# Editing an antibody Fv against a 4-fold beta flower domain-containing protein

The target is a 4-fold beta flower domain-containing protein.

Target sequence: MELTFYDRNGQPYCYCQDDEHLYTFGGLPIAYIYEESIYSFPGRHLGWFVNGWIYDPNGRALLFTEHANGGPGRPGRGGRPGKAGRGGRPGKGGRAGRPGRPGLTASWSNLTAAEFFNHP

Starting antibody Fv, numbered sequentially along each chain: VH: QVQLVQSGAEVKKPGSSVKVSCKASGGSIDRSLISWVRQAPGQGLEYLGEVVPITDFINYNKKFKGRVTITADKSTSTAYMELSSLRSEDTAVYYCARLELGIYPSYDYSYYWGQGTMVTVSS VL: DVVMTQSPLSLPVTLGQPASISCRSSQSLLQDNGNNLLNWFQQRPGQSPRRLIYKASNRASGVPDRFSGSGSGTDFTLKISRVEAEDVGVYYCMQDKYAPPTFGQGTKLEIK

A model of the two together, with the target as the first chain:
Amino acid sequence: MELTFYDRNGQPYCYCQDDEHLYTFGGLPIAYIYEESIYSFPGRHLGWFVNGWIYDPNGRALLFTEHANGGPGRPGRGGRPGKAGRGGRPGKGGRAGRPGRPGLTASWSNLTAAEFFNHP
Amino acid sequence: QVQLVQSGAEVKKPGSSVKVSCKASGGSIDRSLISWVRQAPGQGLEYLGEVVPITDFINYNKKFKGRVTITADKSTSTAYMELSSLRSEDTAVYYCARLELGIYPSYDYSYYWGQGTMVTVSS
Amino acid sequence: DVVMTQSPLSLPVTLGQPASISCRSSQSLLQDNGNNLLNWFQQRPGQSPRRLIYKASNRASGVPDRFSGSGSGTDFTLKISRVEAEDVGVYYCMQDKYAPPTFGQGTKLEIK
């Protein structure tokens, strides 16, 4: 299933085309999804993917998909650029233990997507 | 001009290891995809593996069965490739190549190669 | 692994004449966005490779317009409209859709 993730301004930031790996539209592999969680490639828990939203560790919404339900009010979605990324799948390290999920809110995260994925 | 400068030629005995460095000048390697490719004398090109230093993404060609280790040091803008358990058929020129990545597709998609490092494996 | 097959492997050409190099992939390189993840590289004698074409048909920066790429899916072509002396070398296609990336055998272009 292919998903595009949009920020609070409706701008497309990253995509997922294999239900697992996240890439920016410039081709940068940034994270992966496992059991409703977002992990860095070394295995650090970054946040949550629930109801079509990526949430930060405090339960605030960061990015949404076209299938998003709940969360804050969403802007209109910007046009999606062509993908620059390769078809290959990134390798992964072992995963840290999954923390307890916070209460999910209707508030936008104070993080930018770059800060959340730790690639400024 | 961005350049990739590799470490010098090496002569090695079978069973030993070699570590080749690849240093970027004129910029950071953080958002780069650094690939390693080799070319045996008179032969074509063969991919070994790659790293994206800022996200710690690493990928290897399974043909080498864990003999290849790729690392990066962001503070020195240097990537490394180590090949262990050397055999005579590992004699080749080893290249690093840098693909600039970004958040957006039109930002910078440049692709550069290092000068190559000759590794000779002989008894 | 995806097998990339080039033809011809040896290509003698008269200066000023066109040249054409074919590359076939064992699997489709077409993405669902319409891009083909195929590159062409040139390796001049004694030098490192350099990229000529990316995404099947886009010239890399600094590549003369006499070089062009075409094709889609499994069949791709590199053309040189008028061969110059500096074009001597080996040309490789490379697919970048599937891990591991793989190269064709190379086509050696020579002036006859």
């Amino acid at each position: 299933m292919e998903l595009t993730f949009y920020d609070r301004n409706g701008q497309p930031y990253c995509y997922c085309q294999d239900d697992e790996h996240l890439y920016t539209f410039g081709g940068l592999p940034i994270a992966y999804i496992y059991e409703e969680s977002i992990y860095s490639f070394p295995g650090r828990h970054l946040g949550w993917f629930v109801n079509g939203w990526i949430y930060d560790p405090n339960g605030r919404a960061l990015l949404f998909t076209e299938h998003a339900n709940g969360g804050p009010g969403r802007p209109g979605r910007g046009g999606r650029p062509g993908k620059a990324g390769r078809g290959g799948r990134p390798g992964k390290g072992g995963r840290a233990g999954r923390p307890g999920r916070p209460g999910l809110t209707a508030s936008w995260s104070n993080l930018t997507a770059a800060e959340f994925f730790n690639h400024p | 001009q961005v350049q990739l400068v590799q470490s010098g030629a090496e002569v090695k005995k079978p069973g030993s290891s070699v570590k080749v460095s690849c240093k970027a000048s004129g910029g950071s390697i953080d958002r780069s995809l650094i690939s390693w490719v080799r070319q045996a004398p008179g032969q074509g090109l063969e991919y070994l593996g790659e790293v994206v230093p800022i996200t710690d993404f690493i990928n290897y060609n399974k043909k080498f069965k864990g003999r290849v280790t790729i690392t990066a040091d962001k503070s020195t803008s240097t990537a490394y490739m180590e090949l262990s358990s050397l055999r005579s058929e590992d004699t080749a020129v080893y290249y690093c190549a840098r693909l600039e990545l970004g958040i957006y597709p039109s930002y910078d998609y440049s692709y550069y190669w290092g000068q190559g490092t000759m590794v000779t494996v002989s008894s | 692994d995806v097998v990339m097959t080039q033809s011809p492997l040896s290509l003698p050409v008269t200066l000023g004449q066109p040249a054409s190099i074919s590359c076939r992939s064992s699997q489709s390189l077409l993405q669902d966005n319409g891009n083909n993840l195929l590159n062409w590289f040139q390796q001049r004698p004694g030098q490192s490779p350099r990229r000529l074409i990316y995404k099947a048909s886009n010239r890399a920066s600094g590549v003369p317009d006499r070089f062009s790429g075409s094709g889609s899916g499994t069949d791709f072509t590199l053309k040189i409209s008028r061969v110059e002396a500096e074009d001597v070398g080996v040309y490789y296609c490379m697919q970048d859709k599937y891990a591991p990336p793989t190269f064709g055998q190379g086509t050696k272009l020579e002036i006859k």

All structures and binding outcomes here are computed predictions, not measurements.

## Design 1

In the starting antibody, the first reference, heavy-chain Leu101 rests against target Gly27 and Leu28. If the budget covers only improvements, does Leu101 to Thr qualify?

It doesn't; predicted binding drops sharply, and the complex cannot be placed reliably. Threonine is shorter and more polar than leucine, so it probably fails to cover this nonpolar patch.

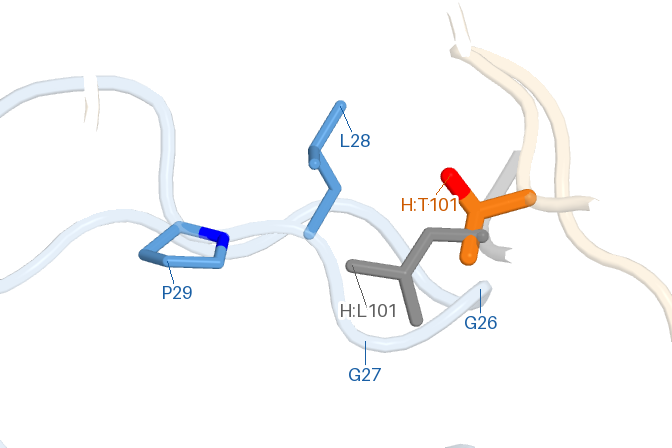
Heavy-chain Leu101 to Thr near target Gly27 and Leu28, with the old side chain gray, the new one orange and target residues blue. Throughout, dashed lines are the polar contacts of just the one model drawn; the text counts only contacts that most of the models share.

## Design 2

The backbone of heavy-chain Gly102 hydrogen-bonds to target Thr24, while light-chain Asn33 grazes target Gly82 and Lys83. Suppose Gly102 to Ser and Asn33 to Asp are introduced together. What happens to binding?

It is predicted to improve, and this design becomes the reference. Ser102 keeps the Thr24 bond and adds a backbone hydrogen bond with target Gly26. Asp33 settles against target Gly82, and both it and light-chain Lys55 bond to the backbone of target Lys83. Serine may steady its loop and aspartate may suit the nearby positive charge, but their contributions cannot be separated here.

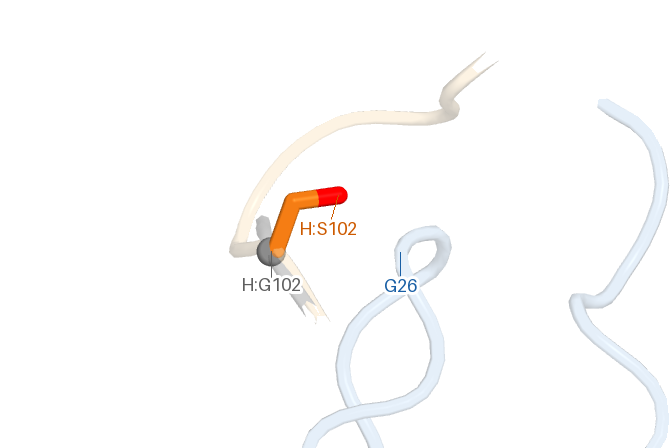
Heavy-chain Gly102 to Ser beside target Gly26.

## Design 3

Heavy-chain Thr55 contacts target Leu28, Pro29, Phe41 and His119 and hydrogen-bonds to the Pro29 backbone. Light-chain Gln31 brushes target Gln17 and Lys83. Is Thr55 to Val with Gln31 to Asp an upgrade?

No, a predicted downgrade. Val55 retains only Phe41, and Asp31 just reaches Lys83. The salt bridge to target Lys83 shifts from light-chain Asp32 to Asp33, which now lies near the like-charged target Glu2. Valine lacks threonine's hydrogen-bonding hydroxyl, a plausible cost, though crowding acids into the light-chain loop may also hurt.

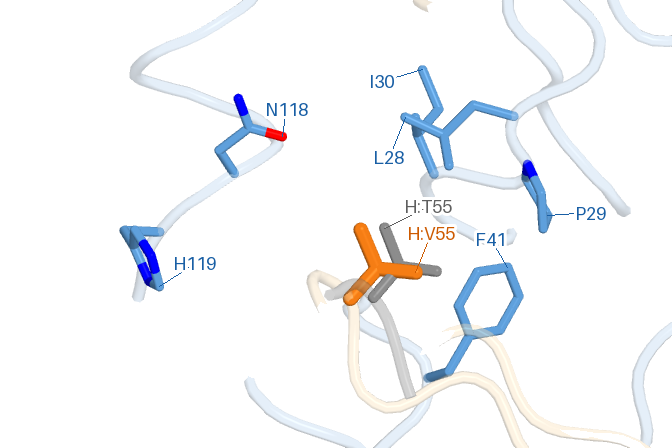
Heavy-chain Thr55 to Val among target Leu28, Pro29, Phe41 and His119.

## Design 4

Light-chain Asn35 makes only glancing contact with target Gly82 and Lys83. Is Asn35 to Asp favourable or unfavourable for binding?

Neither; it looks neutral in the prediction, and the reference stays. Asp35 skims Lys83 without forming a salt bridge, so its charge probably adds little. Elsewhere, a backbone hydrogen bond between heavy-chain Ile58 and target Gly91 disappears at no apparent cost.

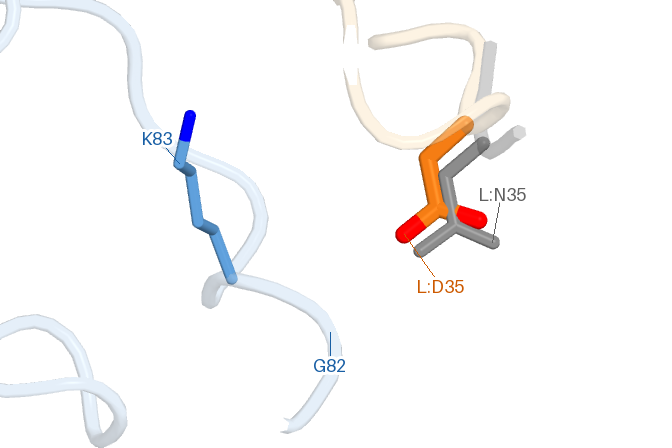
Light-chain Asn35 to Asp near target Gly82 and Lys83.

## Design 5

Heavy-chain Ser102 bonds through its backbone to target Thr24 and Gly26, and heavy-chain Tyr109 leans on target Ala84. Does Ser102 to Gly with Tyr109 to Arg earn a place in a budget reserved for improvements?

It doesn't; predicted binding is flat, and neither edit is kept. Gly102 preserves both hydrogen bonds, which need no side chain. Arg109 leaves Ala84 and only grazes target Gly26. The pair seems tolerated, although one edit could be offsetting the other.

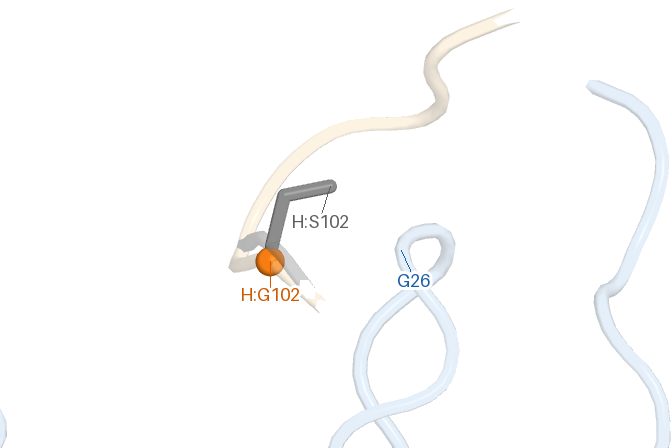
Heavy-chain Ser102 to Gly beside target Gly26.

## Design 6

Heavy-chain Asp56 lies against target Pro42. Suppose Asp56 to Met is introduced. What happens to binding?

Little change is predicted, so the reference stands. Met56 touches the same proline. Since an acid and a longer nonpolar side chain serve about equally, this contact probably demands no particular chemistry.

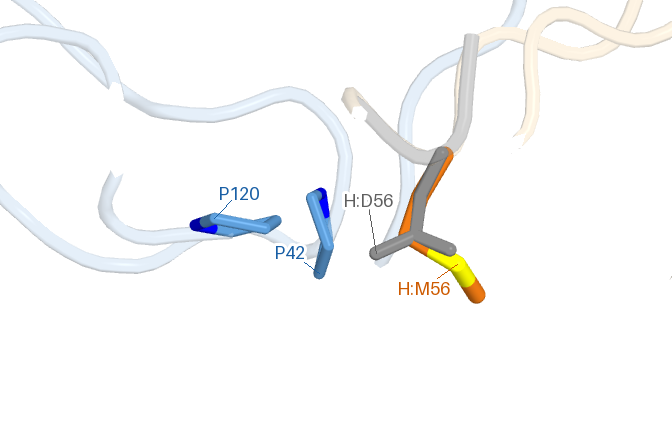
Heavy-chain Asp56 to Met with target Pro42 and Pro120.

## Design 7

Heavy-chain Thr55 sits among target Leu28, Pro29, Phe41 and His119, bonded to the Pro29 backbone, while light-chain Gln31 lightly touches target Gln17 and Lys83. Is Thr55 to Val with Gln31 to Tyr an upgrade?

No, a large predicted downgrade, with no dependable pose from which to read contacts. Both designs containing Val55 fare worse, which casts suspicion on losing the hydroxyl. Both also replace Gln31, however, and the bulky tyrosine may carry its own penalty.

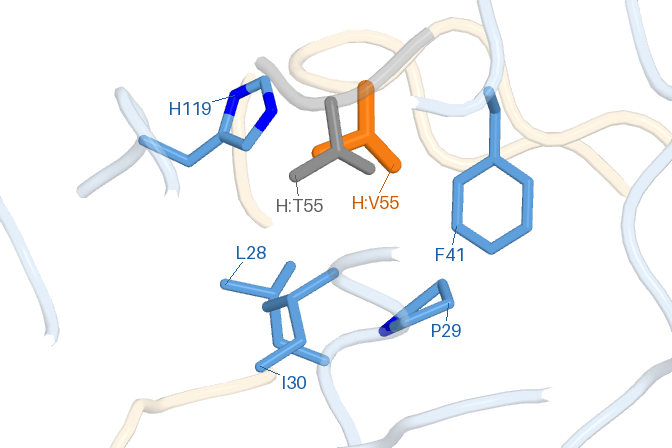
Heavy-chain Thr55 to Val near target Pro29, Ile30 and Phe41.

## Design 8

Heavy-chain Ile103 rests on target Tyr13, its backbone bonded to target Thr24 and Gly26. Light-chain Asn35 skims target Gly82 and Lys83. Is Ile103 to Glu with Asn35 to Asp favourable or unfavourable?

Favourable for predicted binding, and both edits enter the reference. Glu103 gives up those backbone bonds but stays against Tyr13, hydrogen-bonds to it and reaches target Ala114. Heavy-chain Arg31 also gains contact with target Leu28. Asp35 remains peripheral and is neutral alone in Design 4, so Glu103 probably supplies the gain: its methylene groups can lie against the tyrosine ring while its carboxylate accepts a bond from the hydroxyl.

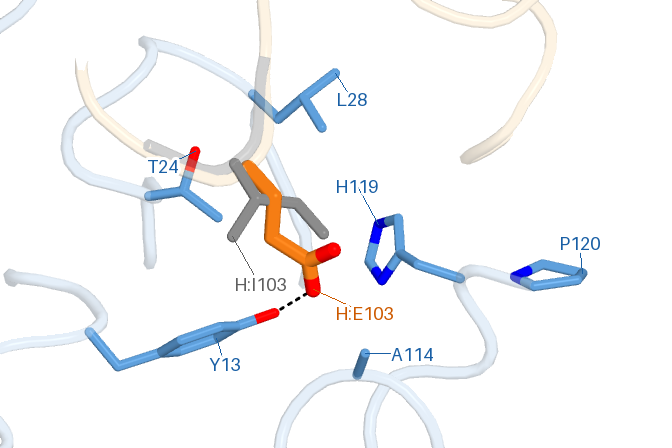
Heavy-chain Ile103 to Glu near target Tyr13, Thr24 and Ala114.

## Design 9

Heavy-chain Leu33 presses against target Arg86. With funds only for improvements, does Leu33 to Ile qualify?

It doesn't; predicted binding falls steeply, and no reliable complex emerges. The two residues are isomers, so shape is the likely issue. Isoleucine branches closer to the backbone and may fit poorly beside an arginine that, in the starting complex, forms salt bridges with both antibody chains.

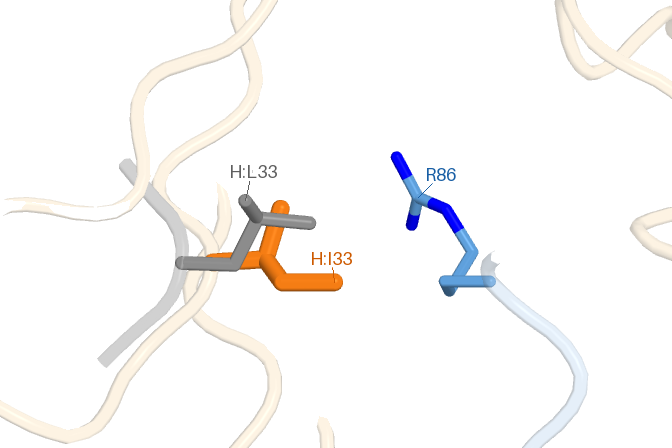
Heavy-chain Leu33 to Ile beside target Arg86.

## Design 10

Heavy-chain Val52 touches target Pro29, while heavy-chain Glu103 hydrogen-bonds to target Tyr13 and contacts target Ala114. Suppose Val52 to Met and Glu103 to Phe are both made. How does binding respond?

It is predicted to weaken greatly, leaving the pose uncertain. Phenylalanine cannot reproduce glutamate's hydrogen bond, and methionine may be too long for the space beside Pro29. Either edit, or both, could be responsible.

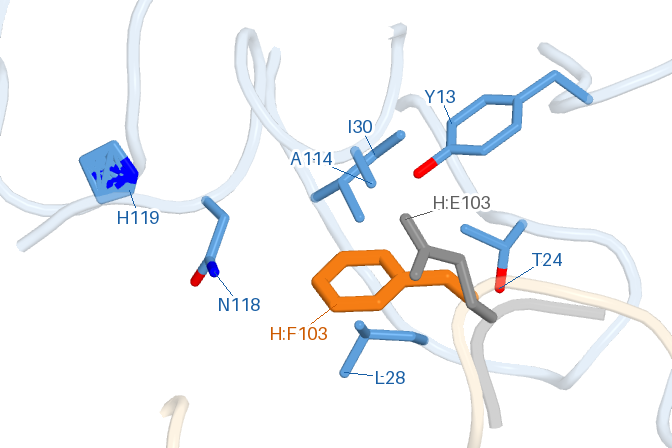
Heavy-chain Glu103 to Phe among target Tyr13, Leu28, Ala114 and His119.

## Design 11

Heavy-chain Phe57 nestles against target Pro29, Phe41 and Pro90, and light-chain Ala99 just reaches target Gly88. Is Phe57 to His with Ala99 to Val an upgrade?

No, a downgrade in modelled binding. His57 keeps the same neighbours and Val99 meets Gly88 more closely, so these contacts do not explain the loss. The salt bridge to target Lys83 again moves from light-chain Asp32 to Asp33, which loses its bond to that lysine's backbone. The smaller, more polar histidine may suit its nonpolar surroundings less well, but its effect is not isolated.

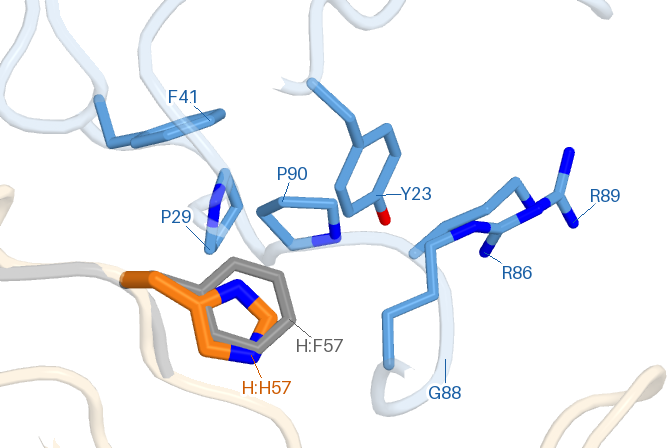
Heavy-chain Phe57 to His among target Pro29, Phe41 and Pro90.

## Design 12

Heavy-chain Arg31 contacts target Leu28 and hydrogen-bonds to the backbone of target Pro120, while heavy-chain Val52 rests on target Pro29. Is Arg31 to Tyr with Val52 to Ile favourable or unfavourable?

Strongly unfavourable in the prediction. Tyr31 keeps Leu28 but loses the Pro120 bond, and Ile52 still meets Pro29. Heavy-chain Thr55 trades target Phe41 for Leu28, and light-chain Asp32 and Asp33 lose their polar links to target Lys83. The missing Pro120 bond may matter, as may extra bulk at position 52, a feature shared with Design 10.

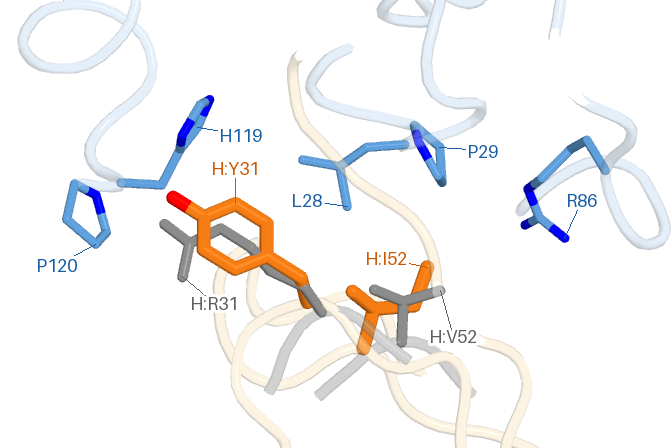
Heavy-chain Arg31 to Tyr and Val52 to Ile near target Leu28, Pro29 and Pro120.

## Design 13

Heavy-chain Pro105 sits against target Phe25 and Pro81, and light-chain Lys97 brushes target Gly87. If only improvements are funded, does Pro105 to Phe with Lys97 to Gln qualify?

It doesn't; computed binding is about level, and the reference is unchanged. Phe105 keeps Pro81 but not Phe25, while Gln97 only skims target Arg86 and Gly87. The added aromatic ring finds no new partner, which may be why the extra surface brings no benefit.

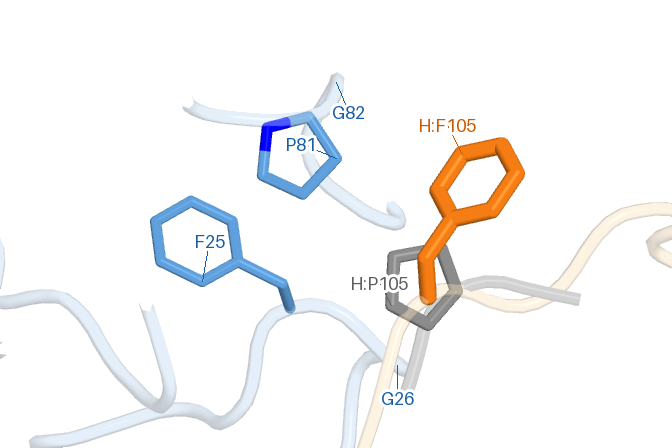
Heavy-chain Pro105 to Phe near target Phe25 and Pro81.

## Design 14

Heavy-chain Ser102 still makes backbone hydrogen bonds with target Thr24 and Gly26. Suppose Ser102 to Gly is now introduced alone. What happens to binding?

It is predicted to weaken severely, and the antibody has no trustworthy placement. Yet glycine is tolerated in Design 5, alongside heavy-chain Ile103 and Arg109. Perhaps its flexibility costs more now that Glu103 lacks the backbone bonds of Ile103, or perhaps Arg109 compensates in that design. Tolerance in one background need not transfer to another.

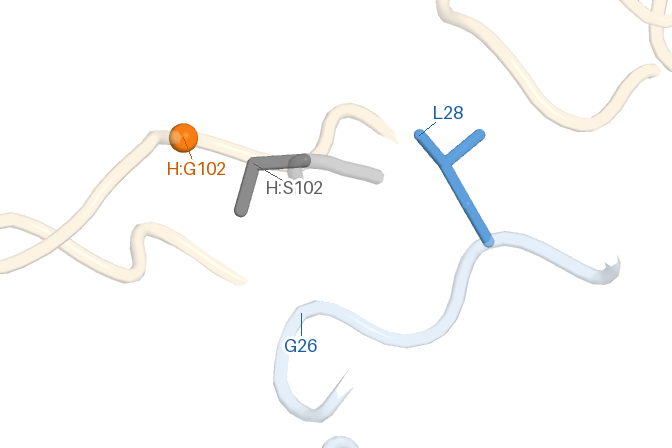
Heavy-chain Ser102 to Gly near target Gly26 and Leu28, with the variant laid onto the reference pose.

## Design 15

Heavy-chain Tyr104 lies against target Tyr13. Is Tyr104 to Phe an upgrade?

No, more of a predicted sidegrade, so tyrosine stays. Phe104 maintains the contact, suggesting that the ring does the work and the hydroxyl contributes little.

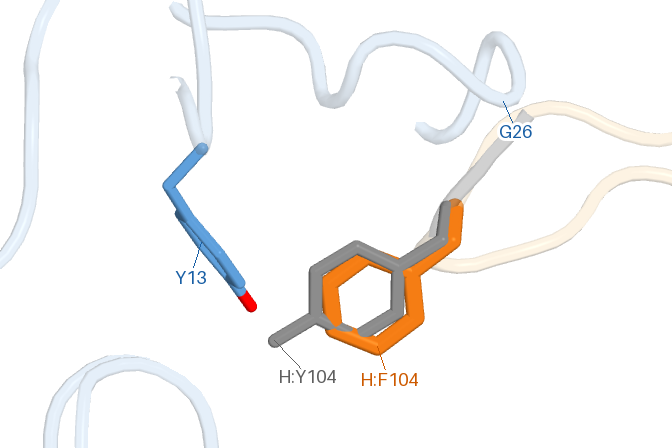
Heavy-chain Tyr104 to Phe with target Tyr13 and Gly26.

## Design 16

Light-chain Ala99 has only a faint contact with target Gly88. Is Ala99 to Asp favourable or unfavourable for binding?

Favourable by prediction, and this design becomes the reference. Asp99 rests against target Pro90. Target Arg89 now forms a salt bridge with heavy-chain Glu50 and contacts heavy-chain Phe57, while heavy-chain Arg31 loses touch with target Leu28. Asp99 makes no salt bridge itself, so its benefit may be indirect, with the added negative charge helping to draw Arg89 into the interface.

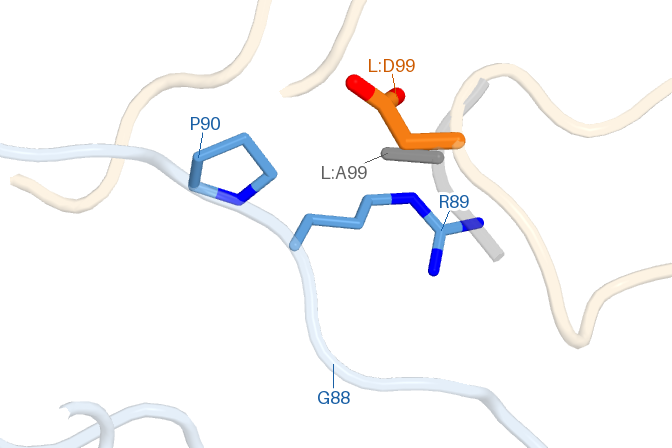
Light-chain Ala99 to Asp near target Gly88, Arg89 and Pro90.

## Design 17

Heavy-chain Leu101 covers target Gly27 and Leu28, and the backbone of heavy-chain Ser102 bonds to target Thr24 and Gly26. On a budget limited to improvements, does Leu101 to Gln with Ser102 to Arg qualify?

It doesn't; predicted binding is far weaker. Gln101 shifts to target Gly26, and Arg102 finds no lasting partner. Heavy-chain Glu103 loses target Tyr13 and heavy-chain Thr55 loses target Phe41, although heavy-chain Tyr107 picks up target Phe25 and Pro81. As in Design 1, a polar replacement for Leu101 may be costly, and the large arginine may also displace the loop.

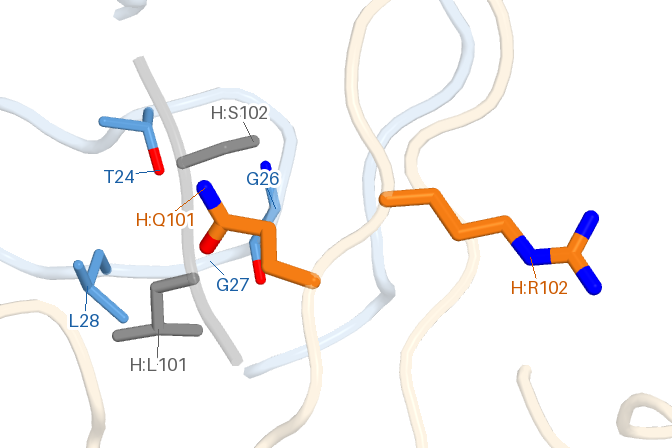
Heavy-chain Leu101 to Gln and Ser102 to Arg near target Thr24, Gly26, Gly27 and Leu28, with the reference binder laid onto the new pose.

## What the predictions favour

Design 16 is the best overall, with far better predicted binding than the start. It carries heavy-chain Gly102 to Ser and Ile103 to Glu, plus light-chain Asn33 to Asp, Asn35 to Asp and Ala99 to Asp.

Its sequence: VH: QVQLVQSGAEVKKPGSSVKVSCKASGGSIDRSLISWVRQAPGQGLEYLGEVVPITDFINYNKKFKGRVTITADKSTSTAYMELSSLRSEDTAVYYCARLELSEYPSYDYSYYWGQGTMVTVSS VL: DVVMTQSPLSLPVTLGQPASISCRSSQSLLQDDGDNLLNWFQQRPGQSPRRLIYKASNRASGVPDRFSGSGSGTDFTLKISRVEAEDVGVYYCMQDKYDPPTFGQGTKLEIK

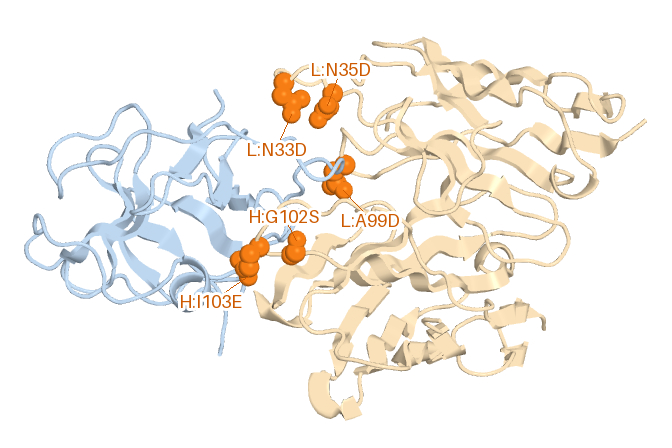
The whole final complex, with the target pale blue, the binder pale orange and side chains that differ from the start shown as orange spheres.

The predictions favour closely fitted, largely nonpolar side chains over target Gly27, Leu28, Pro29 and Phe41. Heavy-chain Leu101, Val52 and Phe57 provide these, and Thr55 adds a hydroxyl for the Pro29 backbone. Nearby, they favour a small serine at heavy-chain 102, backbone-bonded to target Thr24 and Gly26, followed by a glutamate that hydrogen-bonds to target Tyr13.

Along the target's basic loop, they favour well-placed acids. Heavy-chain Glu50 pairs with target Arg86 and Arg89, light-chain Asp96 with Arg89, and light-chain Asp99 sits beside target Pro90, while heavy-chain Leu33 and light-chain Leu37 flank Arg86. Negative charge is not enough by itself, since aspartate at light-chain 35 looks neutral alone. Heavy-chain 56 and 104 also accept the replacements tried without gain.

The clearest edits to avoid are heavy-chain Leu101 to Thr, Leu33 to Ile and, alongside Glu103, Ser102 to Gly. Paired edits suggest, less certainly, avoiding extra bulk at heavy-chain 52 or 102, loss of hydrogen bonding at heavy-chain 31, 55 or 103, and a polar ring at heavy-chain 57.